Target, a DM2 domain-containing protein from Sphingomonas: MGEASLTISAVAVSPGKRHHKRRLSREETVATKKKAGAEEAAATQTKAGTGIHAAVQPSKELGVIVGNDALPRSEVISKVWGYIKSKNLQNPENKREILADADLQKVFGRDKCTMFEMNKYISQHLTKV

Starting design, a 69-residue minibinder: GIRELVRRMKRIIRRNKKFDAEAIRIMLEELDEAFRRGNKERLYSVFQFFAIVAGDEEAYRLMLELARQ

The predicted pose of the binder on its target:
């Protein structure tokens, strides 16, 4: 009956003194105070990673217009609106109506809609990240 | 009521700096038309479009309030 397990580890215990590299941050010394208020408010970080400001992932079809990287929903709609303006896709007889080109038709699922309706069609091409 | 929500939204849209004058005019006209027709769904669509694109928190709260009416 071999039972000769005597396990004694010699423990090298360091008394609790440690050298910390004193890495003092120097980034905080560069403040030239400008009258820009909003920049100092940026120190209040938005902690919420959820809600209406969360990034969304475009589908492949929408990505042709807005790019394939995740981005805030507000930027998606802004980019689509910019595309519409640059391609002159508004109906000249009714400027709230969008006459979709081939790329937009793949997103809208139809050949036209109003600028106010397009959000519901675009949302079908977004997924939450 | 809904009339007050529309008035407040129109004020926010008029002072907004993210849209050009033509887009502002179109949004204001759509709000007036939708209100005149009693079409809450069209009102909501304008509220939603503006609140999302402008990223305006007051506009977003008005949108939510409109949905509760």
């Amino acid at each position: 009956m071999g039972e000769a397990s005597l396990t004694i580890s010699a423990v090298a215990v360091s008394p609790g003194k440690r050298h910390h590299k004193r890495r003092l941050s120097r980034e905080e010394t560069v403040a030239t105070k400008k009258k820009a208020g909003a920049e100092e408010a940026a120190a209040t970080q938005t902690k919420a990673g959820t809600g209406i400001h969360a990034a969304v992932q475009p589908s492949k079809e929408l990505g042709v217009i807005v790019g394939n990287d995740a981005l805030p929903r507000s930027e998606v709609i802004s980019k689509v609106w910019g595309y519409i303006k640059s391609k002159n896709l508004q109906n000249p007889e009714n400027k709230r109506e969008i006459l979709a080109d081939a790329d937009l038709q793949k997103v809208f699922g139809r050949d036209k809609c109003t600028m106010f309706e397009m959000n519901k069609y675009i949302s079908q091409h977004l997924t939450k990240v | 009521g809904i009339r007050e929500l529309v008035r407040r939204m129109k004020r926010i849209i008029r002072r907004n700096k993210k849209f050009d004058a033509e887009a502002i005019r179109i949004m204001l006209e759509e709000l007036d038309e939708a209100f005149r027709r009693g079409n809450k769904e069209r009102l909501y669509s304008v509220f939603q479009f503006f609140a999302i694109v402008a990223g305006d928190e007051e506009a977003y709260r008005l949108m939510l309030e409109l949905a509760r009416q």

The site on the target combines hydrophobic residues, including Ile52, Ile77, Trp81, Met115, Phe116 and Met118, with polar ones and the positively charged Lys85, Lys95 and Arg96. The binder faces it mainly with its second and third helices. Every structure and binding effect described here is computed, not measured. Each variant is made from, and compared with, the best design so far, called the reference.

## Glu57→Asp + Glu65→Arg

What comes of Glu57→Asp + Glu65→Arg in the binder's fourth helix?

The pair is predicted to be advantageous and becomes the reference. Glu57 only grazes target His53, whereas the shorter Asp57 rests against it and forms a hydrogen bond. Position 65 has no lasting target contact either way. Asp57 is the likelier contributor, but neither substitution is tested alone.

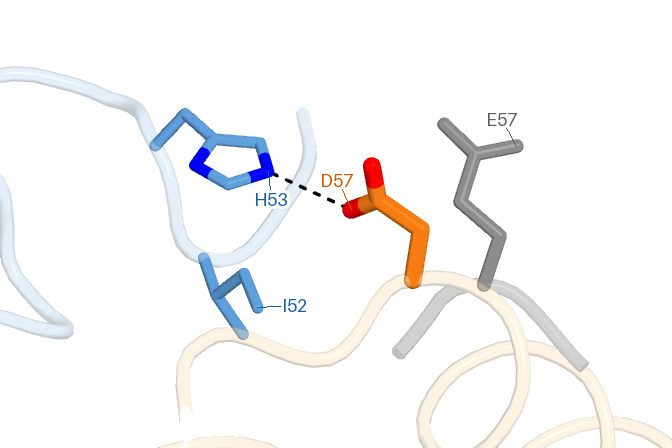
Glu57→Asp beside target Ile52 and His53, with the old side chain gray, the new one orange and target residues blue. Dashes in these pictures mark polar contacts in a single prediction; a bond that most other predictions lack is treated as absent in the text.

## Arg42→Gln + Val53→Ser

How does the third helix respond to Arg42→Gln + Val53→Ser?

The calculation disfavors this variant, so the reference stays. Gln42 removes a positive charge near target Arg96. However, Val53 lies against target Ile77, Ser78 and Trp81, and Ser53 keeps only Ile77. Binder Gln48 also loses its hydrogen bond to target Asn119. These losses may outweigh any relief from repulsion.

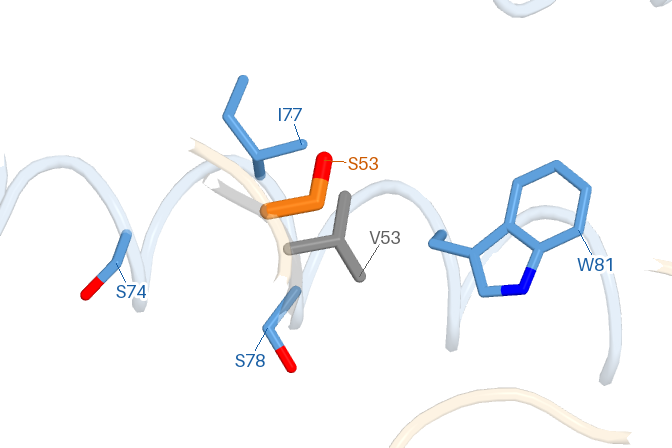
Val53→Ser with target Ser74, Ile77, Ser78 and Trp81.

## Ile52→Leu

Does moving a side-chain branch, through Ile52→Leu in the binder's third helix, matter?

It is predicted to be strongly advantageous, and the variant becomes the reference. Leu52 keeps the contacts with the target's own Ile52 and Ile77 and also reaches target Arg73. Binder Gln48 gains packing against target Asn119, while binder Val53 leaves target Ser78. Leucine branches farther from the backbone, which probably fits this surface better.

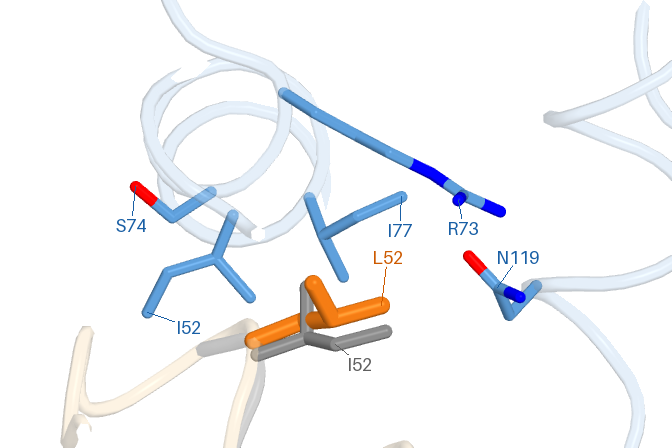
Binder Ile52→Leu among target Ile52, Arg73, Ser74, Ile77 and Asn119.

## Ile2→Thr

What does Ile2→Thr do in the first helix?

It is predicted to be tolerated, with no clear gain, and is not kept. The binder's pose shifts, but neither side chain steadily touches the target, which may explain the indifference.

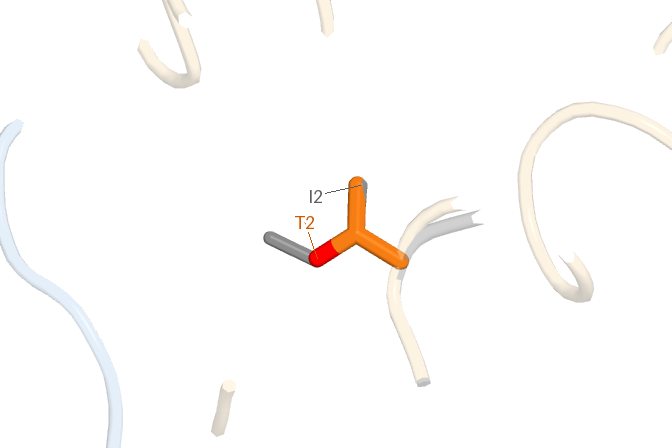
Ile2→Thr, with the old binder overlaid on the new pose and no target residue close enough to draw.

## Arg42→Gln + Val46→Ile

How does Arg42→Gln + Val46→Ile fare in the third helix?

The calculation finds little difference, and the reference stands. Position 42 goes from no lasting contact to brushing target Phe116, and Ile46 sits against that ring as valine does. Since Gln42 is accepted here, suspicion for the earlier loss falls on Val53→Ser, although the backgrounds differ.

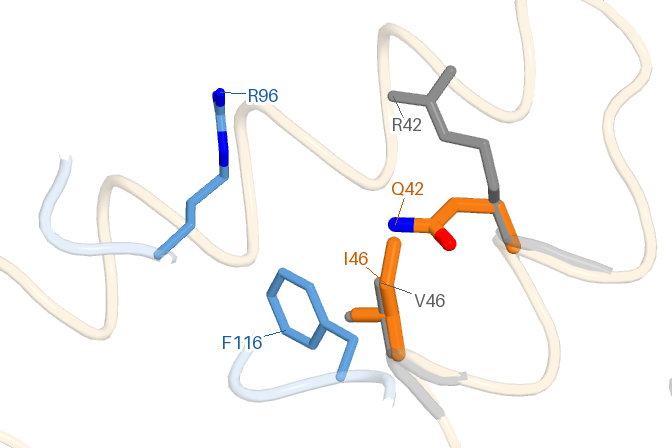
Arg42→Gln + Val46→Ile near target Arg96 and Phe116.

## Ala23→Thr + Val46→Ile

What if Ala23→Thr, in the second helix, accompanies Val46→Ile?

This combination is predicted to be tolerated, without displacing the reference. Ala23 has no steady partner, and Thr23 only skims target Trp81 and Lys85. Ile46 still meets target Phe116. The added bulk seems to supply little useful packing.

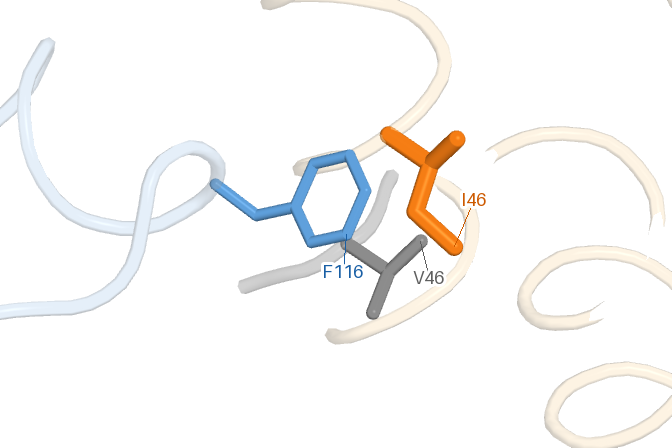
Val46→Ile beside target Phe116.

## Asn16→Asp + Val46→Ile

And when Val46→Ile comes with the loop substitution Asn16→Asp?

The variant is neither favored nor disfavored by the calculation, and is set aside. The pose moves, but position 16 still has no steady target contact, and Ile46 remains on target Phe116. Across these pairings, valine and isoleucine look interchangeable at position 46.

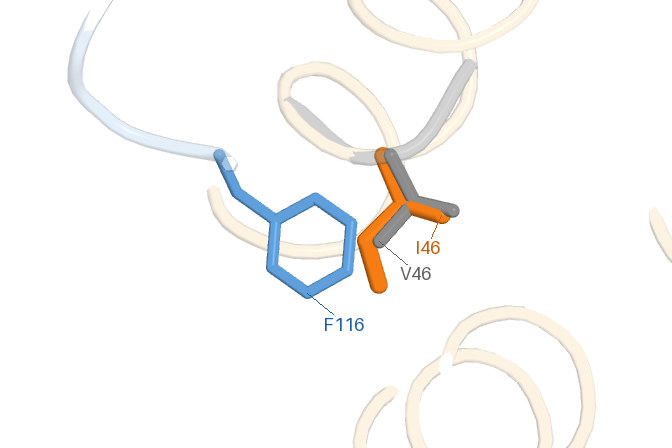
Val46→Ile and the ring of target Phe116.

## Lys40→Ala

What is the effect of removing a charge from the third helix with Lys40→Ala?

The predicted effect is neutral, leaving the reference unchanged. Neither lysine nor alanine holds a contact with the target, so this charge appears dispensable to the modelled interface.

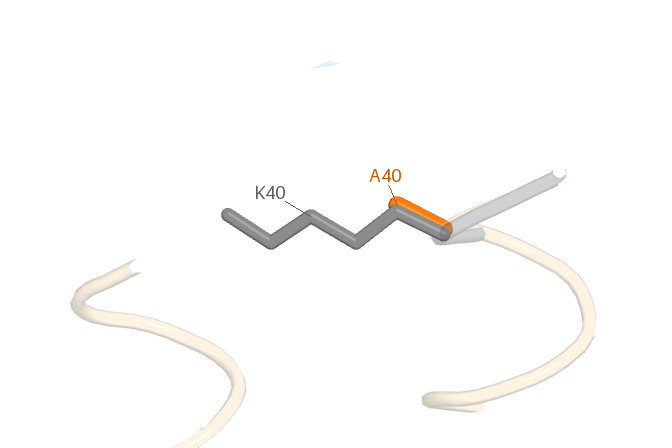
Lys40→Ala, with the old binder overlaid on the new pose and no target residue within drawing range.

## Glu30→Ser

What happens when Glu30→Ser shortens a side chain on the second helix?

Serine is predicted to be tolerated, though it is not carried forward. Glu30 forms a salt bridge with target Arg96 and leans on target Phe116. Ser30 keeps the ring contact and hydrogen-bonds to the arginine, while binder Glu33 takes over the salt bridge. Together they plausibly compensate.

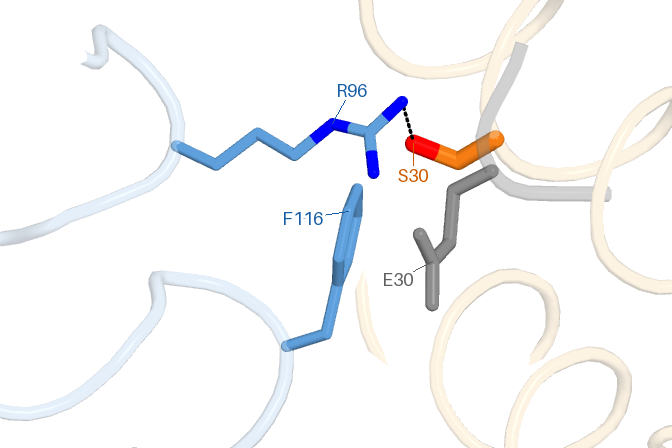
Glu30→Ser with target Arg96 and Phe116.

## Glu30→Leu

How does the same position take Glu30→Leu?

The calculation strongly disfavors it, and Glu30 stays. Leu30 touches target Arg96 and Phe116 but offers the arginine no polar partner. The pose shifts, separating binder Ile26 from target Met115 and binder Val53 from target Ile77. Binder Glu33 again bridges to the arginine, so that bridge alone seems insufficient. The contrast with serine suggests that position 30 needs polarity more than charge.

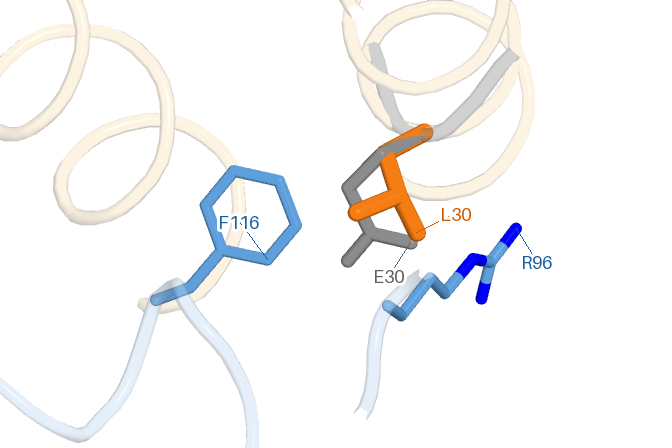
Glu30→Leu near target Arg96 and Phe116, with the old binder overlaid on the new pose.

## Ser45→Phe

What follows from adding an aromatic ring to the third helix with Ser45→Phe?

This substitution is predicted to be severely damaging and is dropped. Ser45 lies against target Phe116, but the variant cannot be placed reliably on the target, so its contacts are unknown. One possible explanation is that the new ring has no room.

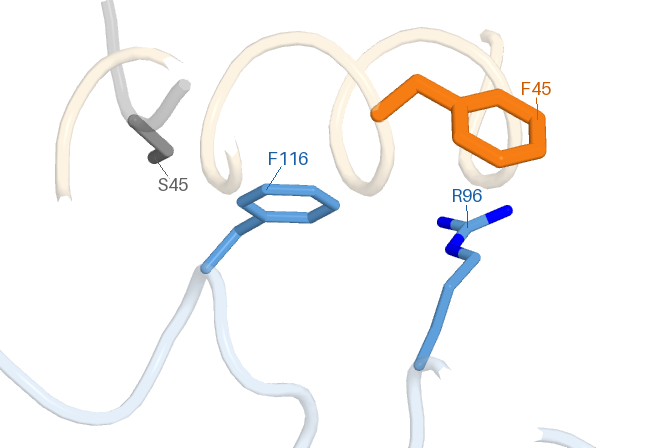
Ser45→Phe near target Arg96 and Phe116, with the variant overlaid on the reference pose.

## Asp56→Glu

Does lengthening an acidic loop residue, Asp56→Glu, make a difference?

The variant is heavily disfavored by the calculation, so the reference holds. Asp56 makes only glancing contact with target Ile52, and Glu56 has no steady partner. As the pose shifts, binder Gln48 loses packing against target Asn119, yet other contacts appear, including a salt bridge from binder Glu22 to target Lys85. The contacts do not explain so large a loss.

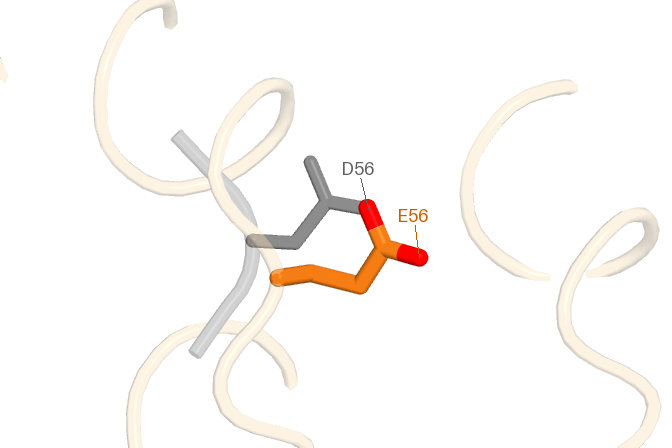
Asp56→Glu, with the old binder overlaid on the new pose and no target residue near enough to show.

## Phe49→Val

What does Phe49→Val do to the third helix's fit?

It is predicted to be highly damaging and is not adopted. Phe49 spans target Trp81, Met115, Phe116 and Met118, of which valine reaches only Phe116. The pose changes, and binder Ile26 loses target Met115. Valine is hydrophobic too, but apparently too small to fill this aromatic and methionine-lined patch.

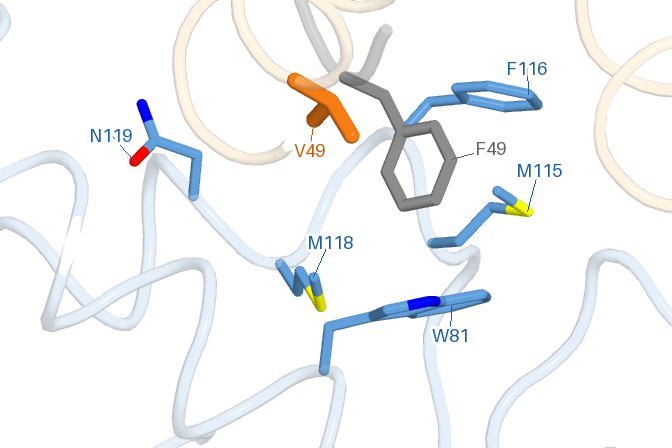
Phe49→Val among target Trp81, Met115, Phe116, Met118 and Asn119.

## Glu30→Met + Leu52→Phe

How does Glu30→Met + Leu52→Phe, altering both main interface helices, compare?

The calculation sharply disfavors the pair, and neither is kept. Met30 touches target Arg96 and Phe116 without the salt bridge, which passes to binder Glu33. Phe52 retains leucine's partners, but the pose shifts and binder Ile26 and Met27 come off target Phe116. The result echoes Glu30→Leu, although bulk at position 52 could also be responsible.

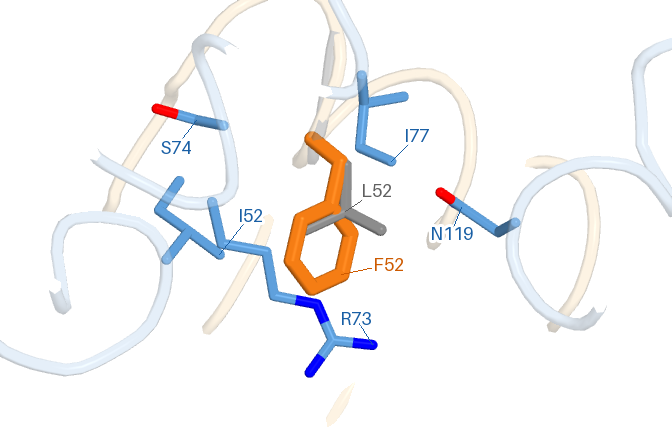
Leu52→Phe with target Ile52, Arg73, Ser74, Ile77 and Asn119, the old binder overlaid on the new pose.

## Ile26→Tyr

What results from Ile26→Tyr in the second helix?

Tyrosine is predicted to be damaging, so isoleucine remains. Ile26 nestles against target Lys95, Arg96, Met115 and Phe116, and Tyr26 keeps all but Phe116. A long, flat side chain probably fits this spot less well than a compact, branched one.

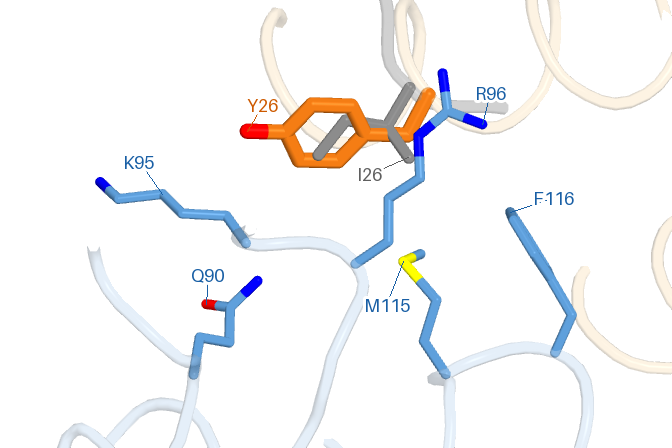
Ile26→Tyr with target Gln90, Lys95, Arg96, Met115 and Phe116.

## Ile26→Asp + Met27→Val

What about Ile26→Asp + Met27→Val on the same helix?

The pair is strongly disfavored by the calculation and is discarded. Asp26 gains a salt bridge with target Arg96 but gives up target Lys95, Met115 and Phe116, and the pose moves. Val27 touches target Phe116 as methionine does. The charge pair seems not to repay the lost packing, though Val27 may share the blame.

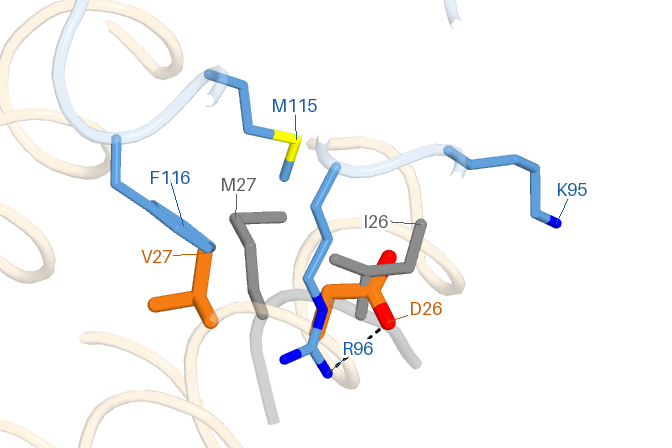
Ile26→Asp + Met27→Val beside target Lys95, Arg96, Met115 and Phe116.

## The resulting design

The best design carries Ile52→Leu + Glu57→Asp + Glu65→Arg. The calculation strongly favors it over the start and models its interface with confidence.

Its sequence: GIRELVRRMKRIIRRNKKFDAEAIRIMLEELDEAFRRGNKERLYSVFQFFALVAGDDEAYRLMLRLARQ

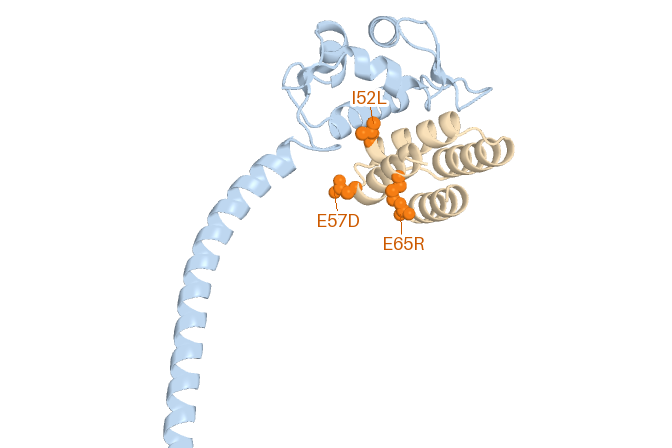
The whole final complex, with the target pale blue, the binder pale orange and side chains that differ from the start as orange spheres.

What does this target want from a binder?

The predictions favor a closely fitted hydrophobic face. On the binder, that means a large aromatic at position 49 for the patch around target Trp81 and Phe116, leucine at 52 against target Ile52, Arg73 and Ile77, and a compact, branched side chain at 26. Valine or isoleucine serves at 46, and 53 probably should stay nonpolar.

Around that face, they favor a polar residue at binder position 30 that can bond to target Arg96. The best model also pairs binder Asp20, Glu22, Gln48 and Asp57 with target Lys85, Lys95, Asn119 and His53, respectively, though these pairings are not tested individually.

The calculations argue against a bulky ring at binder position 45 or 26, a small side chain at 49, a hydrophobic one at 30, and lengthening Asp56. The variants that alter positions 2, 16 and 40, which lack steady target contacts, offer no predicted gain.